# Side-chain swaps in a nanobody modelled against quinol monooxygenase YgiN

The target was quinol monooxygenase YgiN from Frondihabitans.

Target sequence: MTMTVLLEMTLNTDVAGATEVIREVLTQTRDREGNTGIDILIDDDDPSKIVIVESWATVEARTAYAEWRQTPEGANRLGSIMAAPPVFRTFTEGIEL

Starting nanobody, numbered sequentially along the chain: QVQLVESGGGLVQAGGSLRLSCAASGSISSPNEVGWYRQAPGKERELVAAITSGGSTLYADSVKGRFTISRDNAKNTVYLQMNSLKPEDTAVYYCNFDEFLYDDGRERFYFYWGKGTPVTVSS

In silico complex, binder last:
């Protein structure tokens, strides 16, 4: 079962280097087994609002990725560039065209 | 819940040294990255040094060879040894702990900032 995840974040505009942190972290995500795509989208009206769209081949692959992020090897600095806790939304069903 | 307390800042002459400490109250689960950031008046807050739970370190180019970050996981404390200080190092220094948890199918991010400790390096 494929899975799509939306990660909605608000950047802390006081912290320099947010784009570099996002690029580093999401490159790691893109390289994980079972990831099939990453889009990093900037809101047209508020450049501090970022939506990351993650595409995954299976729910199991996304679960393994999330567990990896809890390990020392999976640690990252996304928390340092966010103004508030992010919002995750997950989708395993859709409407075909 | 988790509170961060920085200490060790102050006024120092150029060429001098300071050691900053940041202690976290409460329990922090792994994994997390811990860092020191600084903000001079009129500038954005910038990374100075970071250390992972595994011990890997990252330094801003402007401080390499002069500053050393270390952590004591048992005490939830991070240190920044600042040697050969320059007037350009004058800033408020903030510590940051972040924590990522994956539990019961849910991701949760927690991030904590200290209130900052001012450092002034006079020429």
């Amino acid at each position: 079962m494929t899975m799509t995840v939306l990660l909605e974040m608000t950047l802390n505009t006081d912290v320099a280097g947010a784009t570099e942190v996002i690029r580093e972290v999401l490159t790691q995500t893109r390289d994980r087994e079972g990831n099939t795509g990453i889009d990093i989208l900037i809101d047209d009206d508020d450049p501090s609002k970022i939506v990351i769209v993650e595409s995954w081949a299976t729910v199991e692959a996304r679960t393994a990725y999330a567990e990896w992020r809890q390990t020392p090897e999976g640690a990252n600095r996304l928390g340092s560039i966010m103004a508030a806790p992010p919002v995750f939304r997950t989708f395993t069903e859709g409407i075909e065209l | 819940q988790v509170q961060l307390v920085e200490s060790g800042g102050g006024l120092v002459q150029a060429g001098g040294s300071l050691r900053l400490s940041c202690a976290a109250s409460g329990s922090i689960s792994s994994p997390n990255e811990v860092g020191w950031y600084r903000q001079a008046p009129g500038k954005e807050r910038e990374l100075v040094a970071a250390i992972t739970s595994g011990g890997s370190t990252l330094y801003a180019d402007s401080v390499k060879g002069r500053f050393t970050i270390s952590r004591d996981n048992a005490k939830n404390t991070v240190y920044l040894q600042m040697n050969s200080l320059k007037p350009e190092d004058t800033a408020v220094y903030y510590c940051n702990f972040d924590e990522f948890l994956y539990d019961d199918g849910r991701e949760r991010f927690y991030f904590y900032w200290g209130k900052g400790t001012p450092v002034t390096v006079s020429s």

All structures and binding outcomes were predicted by computer, and none was measured.

## 1. p.Leu101Thr + p.Glu107Asp

In the binder's CDR3, Leu101 grazed target Gln70, while Glu107 formed a salt bridge with target Arg62 and lay against Phe88. Predicted affinity rose over the starting design, and this mutant became the incumbent. Thr101 and the shorter Asp107 kept the same partners, while binder Ser30 gained target Gln70 and binder Phe100 gained target Ala66. The loops may have settled more favorably, but neither swap could be credited alone.

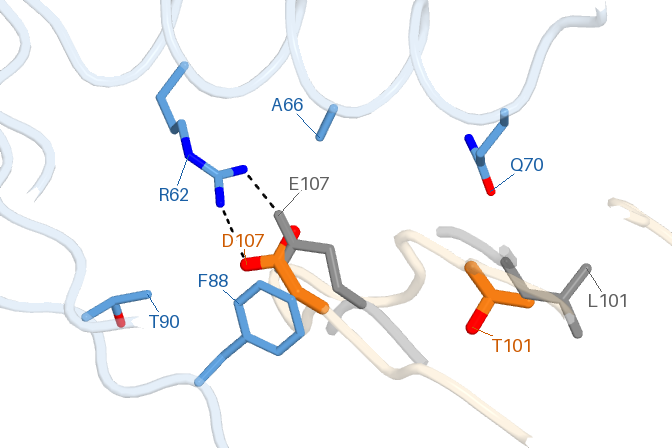
The p.Glu107Asp and p.Leu101Thr swaps (old side chains gray, new orange) with target Arg62, Gln70 and Phe88 (blue). Each close-up shows one of several predicted models, with close polar atoms joined by dashes; the text goes by what most predictions agree on, which may be fewer bonds.

## 2. p.Asp98Asn

Binder Asp98 made marginal contact with target Gly79. Predicted affinity was essentially unchanged, and the incumbent stayed. Asn98 brushed target Gly79 and Ser80, suggesting that a negative charge mattered little beside these uncharged residues.

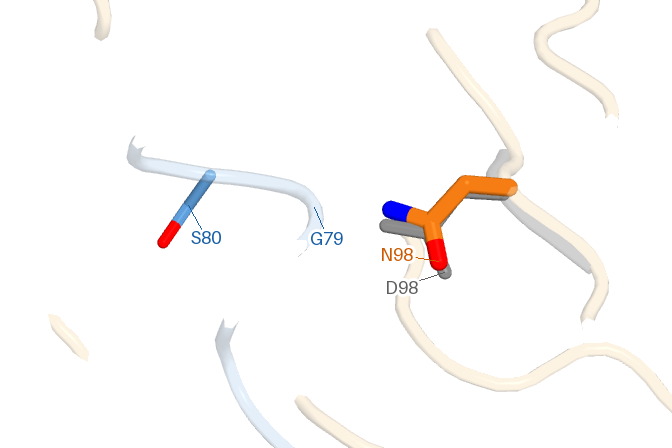
The p.Asp98Asn swap beside target Gly79 and Ser80.

## 3. p.Glu33Asn

Glu33, in CDR1, rested against target Arg77 and hydrogen-bonded to the Ser80 backbone. The mutant roughly matched the incumbent in predicted affinity and was not retained. Asn33 bonded to target Ser80 but gave up Arg77, a loss perhaps offset by a new hydrogen bond from the backbone of binder Thr57 to that arginine.

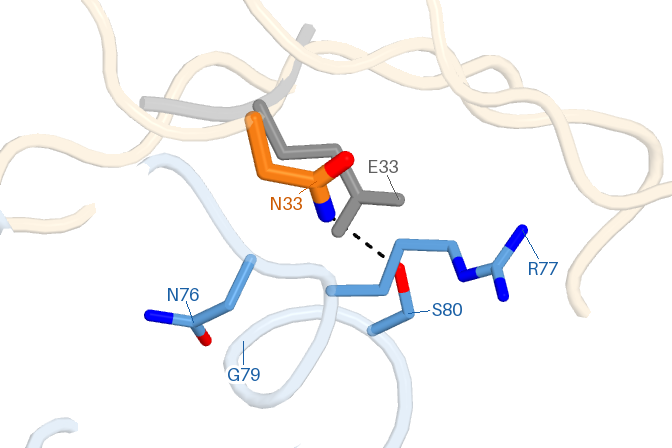
The p.Glu33Asn swap with target Arg77 and Ser80.

## 4. p.Gly54Arg

Gly54, in CDR2, lay just within reach of target Pro72 and Ala75. Predicted affinity fell. Arg54 contacted target Pro72 and Glu73, so the cost of adding bulk or losing glycine's backbone freedom may have outweighed any attraction to the glutamate.

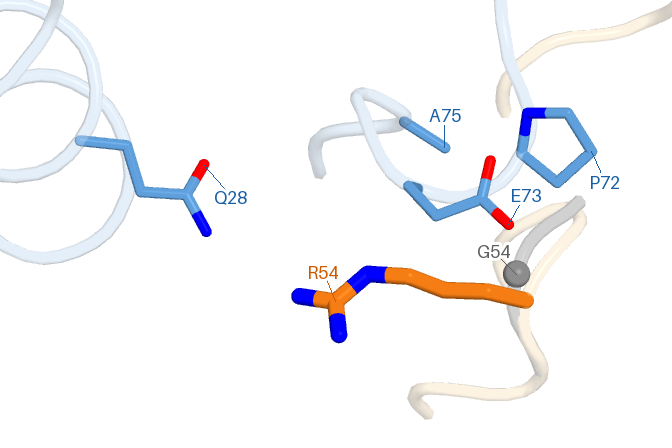
The p.Gly54Arg swap near target Pro72, Glu73 and Ala75.

## 5. p.Glu33Leu

This swap replaced binder Glu33, with its packing against target Arg77 and its hydrogen bond to the Ser80 backbone. It was predicted to stabilize the complex and was carried forward. Leu33 lay across target Arg77, Gly79 and Ser80. Nonpolar coverage probably suited this stretch better than the hydrogen bonding of glutamate or asparagine, whose polar groups are costly to remove from water.

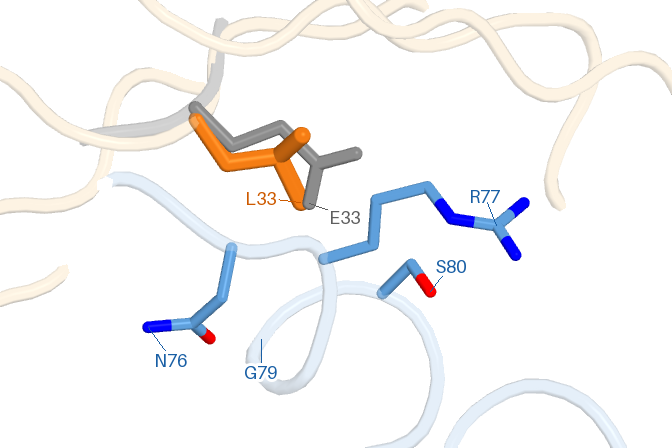
The p.Glu33Leu swap against target Arg77, Gly79 and Ser80.

## 6. p.Leu33Pro + p.Leu58Val + p.Asp98Glu + p.Phe100Tyr

Binder Leu33 covered target Arg77, Gly79 and Ser80, with binder Leu58 also on that arginine and Asp98 grazing the glycine. Binder Phe100 met target Ala66, Arg69, Gln70 and Phe88. Predicted affinity was lower than the incumbent's. In a shifted pose, Glu98 bonded to the target Asn76 backbone, but Pro33 had no steady partner, Val58 scarcely reached the arginine and Tyr100 lost target Phe88. Reduced nonpolar packing was a plausible cause, although no swap was isolated.

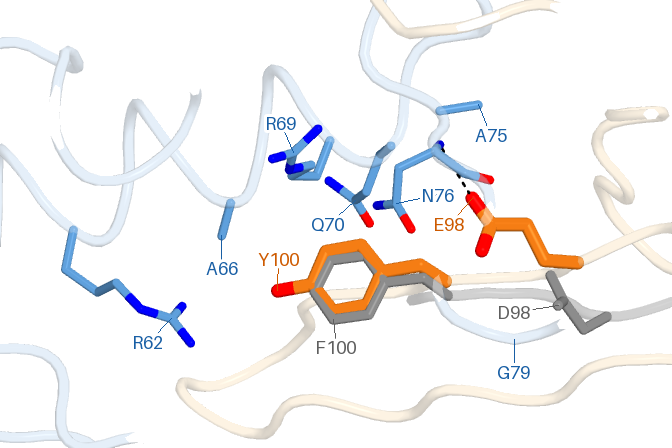
The p.Phe100Tyr and p.Asp98Glu swaps with target Arg69, Gln70, Asn76 and Gly79.

## 7. p.Leu33Glu + p.Phe111Leu

Binder Leu33 spanned target Arg77, Gly79 and Ser80, and binder Phe111 sat on target Gly79, Met82 and Ala84. Predicted affinity fell sharply. Glu33 engaged only the arginine, whereas Leu111 kept the ring's partners and added target Pro85. The loss exceeded that expected from reversing mutant 5, suggesting that leucine was also a poor substitute for the broad aromatic face.

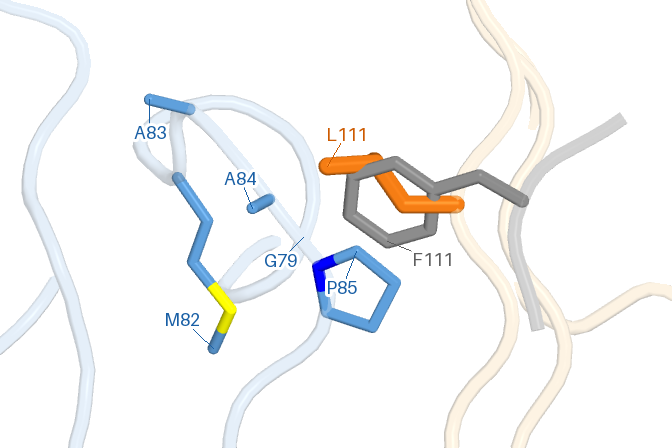
The p.Phe111Leu swap over target Gly79, Met82, Ala84 and Pro85.

## 8. p.Ser30Gly + p.Ser53Gly + p.Asp98Gln + p.Thr101Ala

Binder Ser30 leaned on target Gln70, while binder Ser53, Asp98 and Thr101 only skimmed the surface. Predicted affinity held about level, leaving the incumbent in place. Gly30 lost contact, Gly53 and Ala101 stayed marginal, and Gln98 bonded to the target Gly79 backbone. These positions were probably tolerant, although opposing effects could have cancelled.

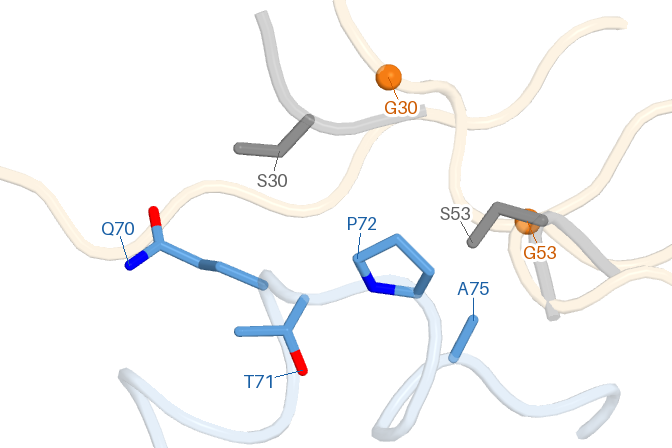
The p.Ser53Gly and p.Ser30Gly swaps near target Gln70, Pro72 and Ala75.

## 9. p.Phe100Tyr

Binder Phe100 touched target Ala66, Arg69 and Gln70 on a helix, and Phe88 on a strand. The swap was predicted to be about neutral and was not kept. Tyr100 lost the strand contact but preserved those on the helix, which apparently accepted either ring.

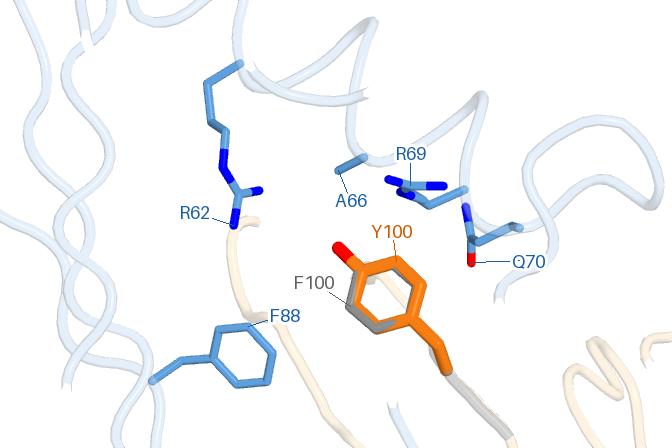
The p.Phe100Tyr swap with target Ala66, Arg69, Gln70 and Phe88.

## 10. p.Ser30Asn + p.Asn32Phe

In CDR1, Ser30 contacted target Gln70, and Asn32 hydrogen-bonded to the target Asn76 backbone. The pair was predicted to destabilize the complex. Asn30 only grazed the glutamine, and Phe32 found no steady partner. Because mutant 8 had tolerated losing the Ser30 contact, replacing Asn32 with a ring unable to hydrogen-bond was the likelier cause, though it was not tested alone.

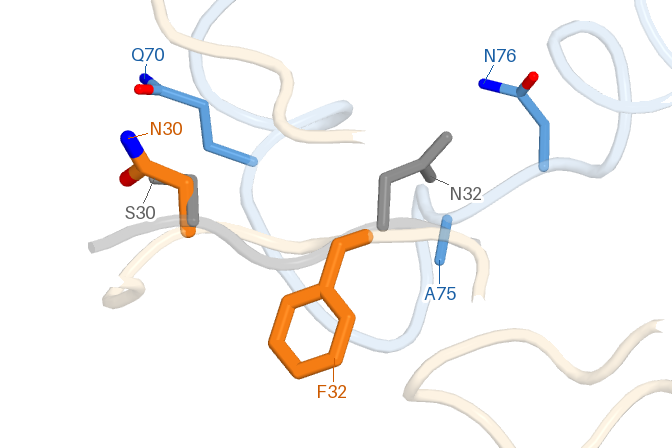
The p.Asn32Phe and p.Ser30Asn swaps beside target Gln70 and Asn76.

## 11. p.Leu33Phe + p.Ser53Lys

Binder Leu33 lay on target Arg77, Gly79 and Ser80, and binder Ser53 brushed target Thr71, Pro72 and Ala75. The mutant had lower predicted affinity. Lys53 met target Pro72, Phe33 moved to target Ala75, Asn76 and Arg77, and the shifted pose cost binder Asn32 and Leu58 their earlier contacts. The ring may have been too large for leucine's site, but the lysine could also have contributed.

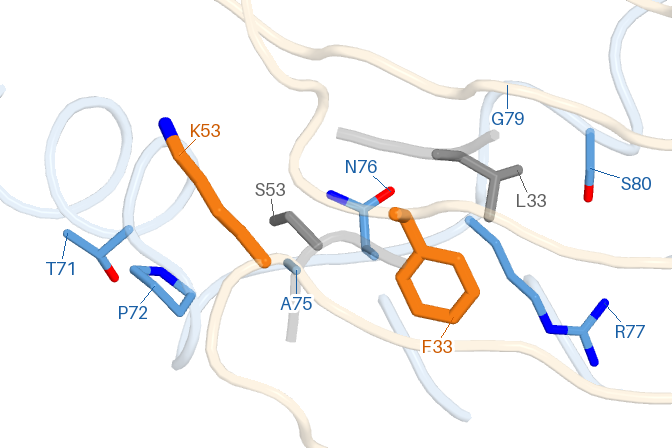
The p.Leu33Phe and p.Ser53Lys swaps with target Pro72, Asn76, Arg77 and Ser80.

## 12. p.Asp107Phe + p.Phe111Tyr

Binder Asp107 paired with target Arg62 and touched Phe88, while binder Phe111 covered target Gly79, Met82 and Ala84. Predicted affinity was far lower. The mutant could not be placed reliably, so no contacts explained the result. Losing the salt bridge and bringing a hydroxyl to a nonpolar patch were both possible causes.

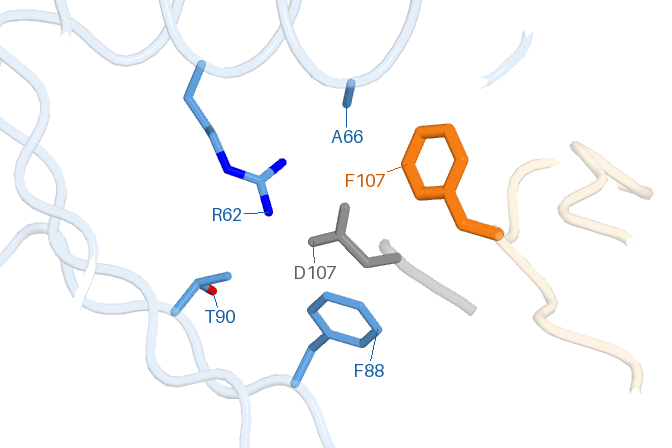
The p.Asp107Phe swap, overlaid on the incumbent's pose, near target Arg62 and Phe88.

## 13. p.Tyr102Asp + p.Phe111Tyr

Binder Tyr102 lay against target Thr63 and Ala66, hydrogen-bonding to the former and, through its backbone, to target Gln70. Binder Phe111 occupied the patch around target Met82. The swaps were predicted to destabilize the complex greatly. Again the pose was uncertain. Aspartate could hardly have replaced the ring's packing, but the Tyr111 shared with mutant 12 was also suspect.

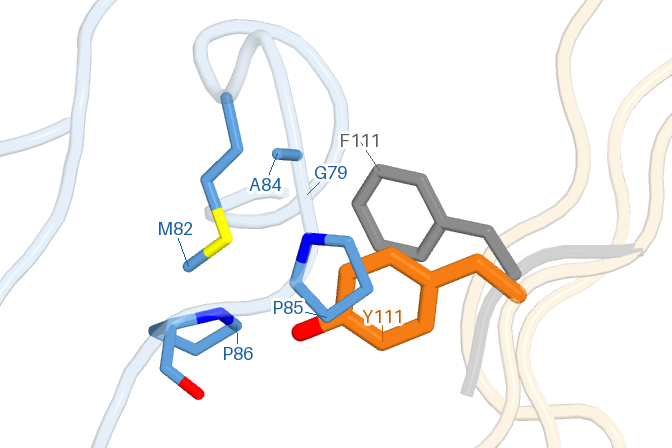
The p.Phe111Tyr swap, overlaid on the incumbent's pose, with target Met82, Ala84 and Pro85.

## 14. p.Leu58Asp + p.Phe111Tyr

Binder Leu58 rested on target Arg77, and binder Phe111 on target Gly79, Met82 and Ala84. Predicted affinity fell steeply. The pose shifted, and Asp58 made no lasting contact despite a charge complementary to arginine. Tyr111 kept the old partners and bonded to the target Ala84 backbone. Large predicted losses in all three Tyr111 mutants suggested an unwelcome hydroxyl, although each carried another swap.

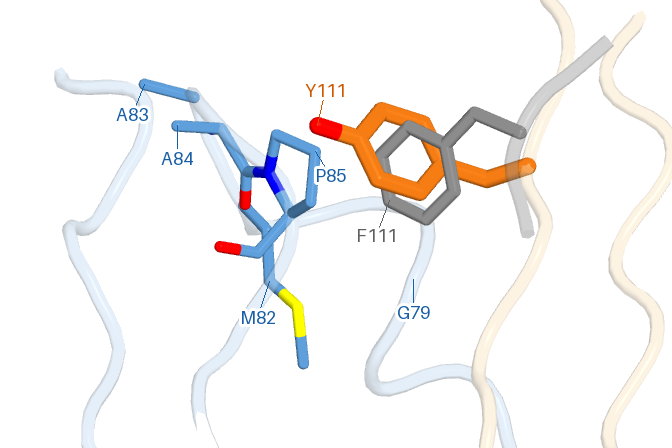
The p.Phe111Tyr swap against target Gly79, Met82 and Ala84.

## 15. p.Ser56Arg

Ser56, in CDR2, had no consistent contact with the target. A large fall in predicted affinity followed the swap. Arg56 only brushed target Glu73, while the binder moved and lost contacts made by its Ser30, Asn32 and Leu33. The long, charged side chain seemingly disturbed the fit without gaining a salt bridge.

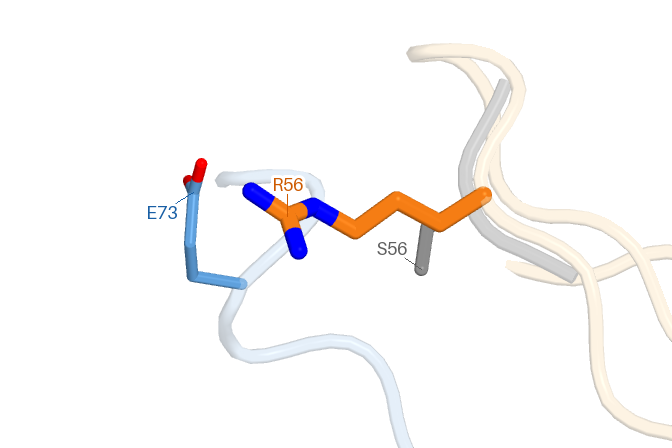
The p.Ser56Arg swap near target Glu73, with the incumbent overlaid on the new pose.

## 16. p.Gly54Leu

Binder Gly54 lightly touched target Pro72 and Ala75. With leucine, predicted affinity was much lower. Leu54 pressed against target Pro72 in an altered pose. Since both charged and nonpolar replacements had fared poorly, this position probably depended on glycine's small size or flexibility.

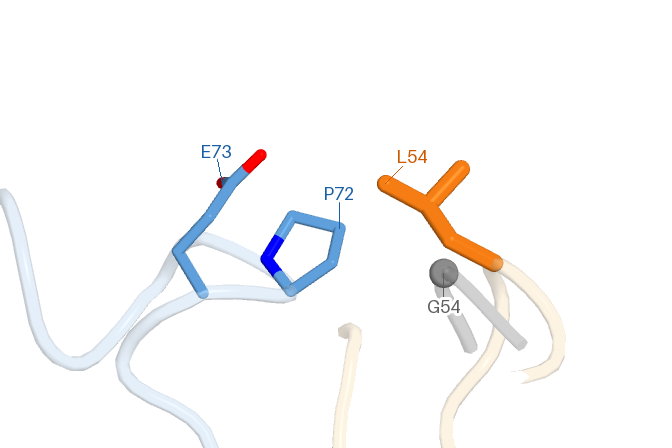
The p.Gly54Leu swap near target Pro72 and Glu73, with the incumbent overlaid on the new pose.

## 17. p.Ser53Ile

Binder Ser53 skimmed target Thr71, Pro72 and Ala75. Predicted affinity hardly moved, and the incumbent remained. Ile53 made nonpolar contact with the proline, perhaps balancing the loss of contact between binder Ser30 and target Gln70.

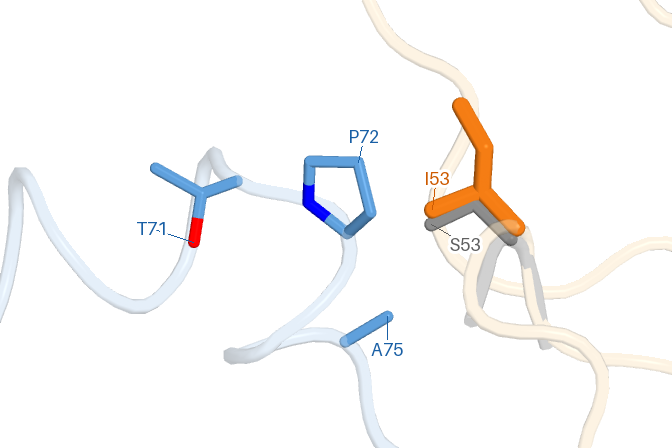
The p.Ser53Ile swap beside target Thr71, Pro72 and Ala75.

## 18. p.Thr52Gln + p.Phe111Val

Binder Thr52 sat against target Asn76, and binder Phe111 against target Gly79, Met82 and Ala84. Together the swaps were predicted to destabilize the complex severely. The pose changed, with Gln52 merely grazing target Pro72 and Ala75, and Val111 retaining only target Gly79. Valine was probably too short to span the patch, although its effect could not be separated from that of Gln52.

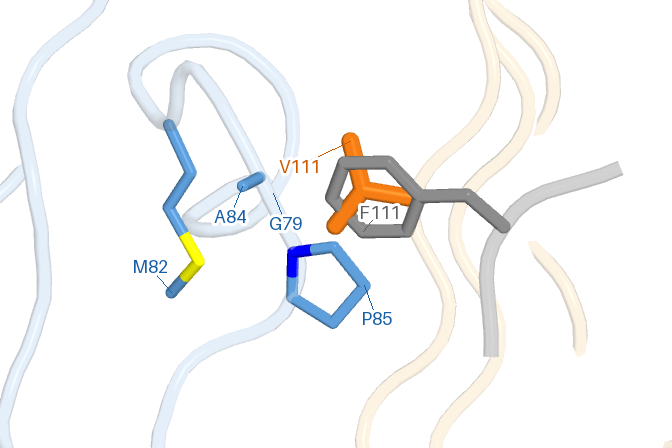
The p.Phe111Val swap with target Gly79, Met82 and Ala84.

## 19. p.Ser53Ile + p.Asp98Asn + p.Phe100Tyr + p.Phe109Trp

Binder Ser53 and Asp98 made only glancing contacts. Binder Phe100 met target Ala66, Arg69, Gln70 and Phe88, and binder Phe109 met target Gly79, Met82 and Pro86. Predicted affinity rose, and the mutant became the incumbent.

Trp109 spanned target Leu78, Met82, Pro86 and Phe88. Ile53 reached target Pro72, Asn98 stayed marginal, and Tyr100 kept target Arg69 and Gln70. Binder Asn32 switched its hydrogen bond to the target Arg69 backbone. The other three swaps had each been about neutral alone, so the larger indole plausibly filled a hydrophobic site better, but a combined effect was not excluded.

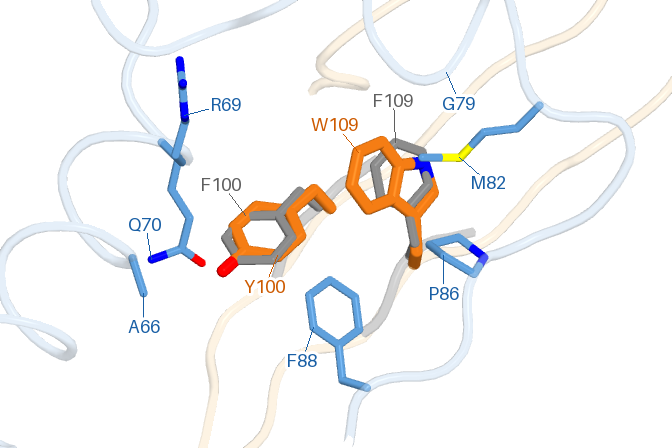
The p.Phe109Trp and p.Phe100Tyr swaps with target Arg69, Gln70, Met82, Pro86 and Phe88.

## Final design and target preferences

Mutant 19 was the best design overall, with a confidently modelled interface and far higher predicted affinity than the start. It carried p.Glu33Leu + p.Ser53Ile + p.Asp98Asn + p.Phe100Tyr + p.Leu101Thr + p.Glu107Asp + p.Phe109Trp.

Final sequence: QVQLVESGGGLVQAGGSLRLSCAASGSISSPNLVGWYRQAPGKERELVAAITIGGSTLYADSVKGRFTISRDNAKNTVYLQMNSLKPEDTAVYYCNFNEYTYDDGRDRWYFYWGKGTPVTVSS

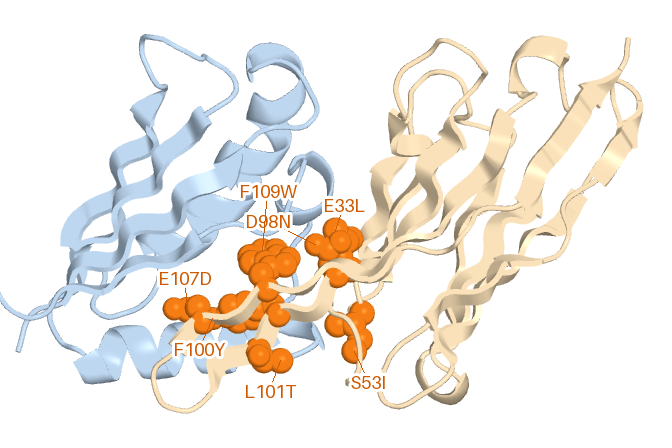
The final complex, with the target pale blue, the binder pale orange and side chains that differ from the start as orange spheres.

The predictions favored an aromatic CDR3, with Trp109 and Phe111 covering the hydrophobic surface around target Met82. Along the target helix, they favored phenylalanine or tyrosine at binder position 100, and every incumbent kept Tyr102 and an acid at 107 paired with target Arg62. Around target Arg77, the preferred arrangement was aliphatic packing by binder Leu33 and Leu58, with binder Asn32 available to bond to the target backbone. Binder positions 30, 53, 98 and 101 appeared more permissive.

The predictions argued most directly against bulky replacements for binder Gly54 and against arginine at 56. On the evidence of combined swaps only, they also disfavored proline or phenylalanine at 33, phenylalanine at 32, and leucine, valine or tyrosine in place of Phe111.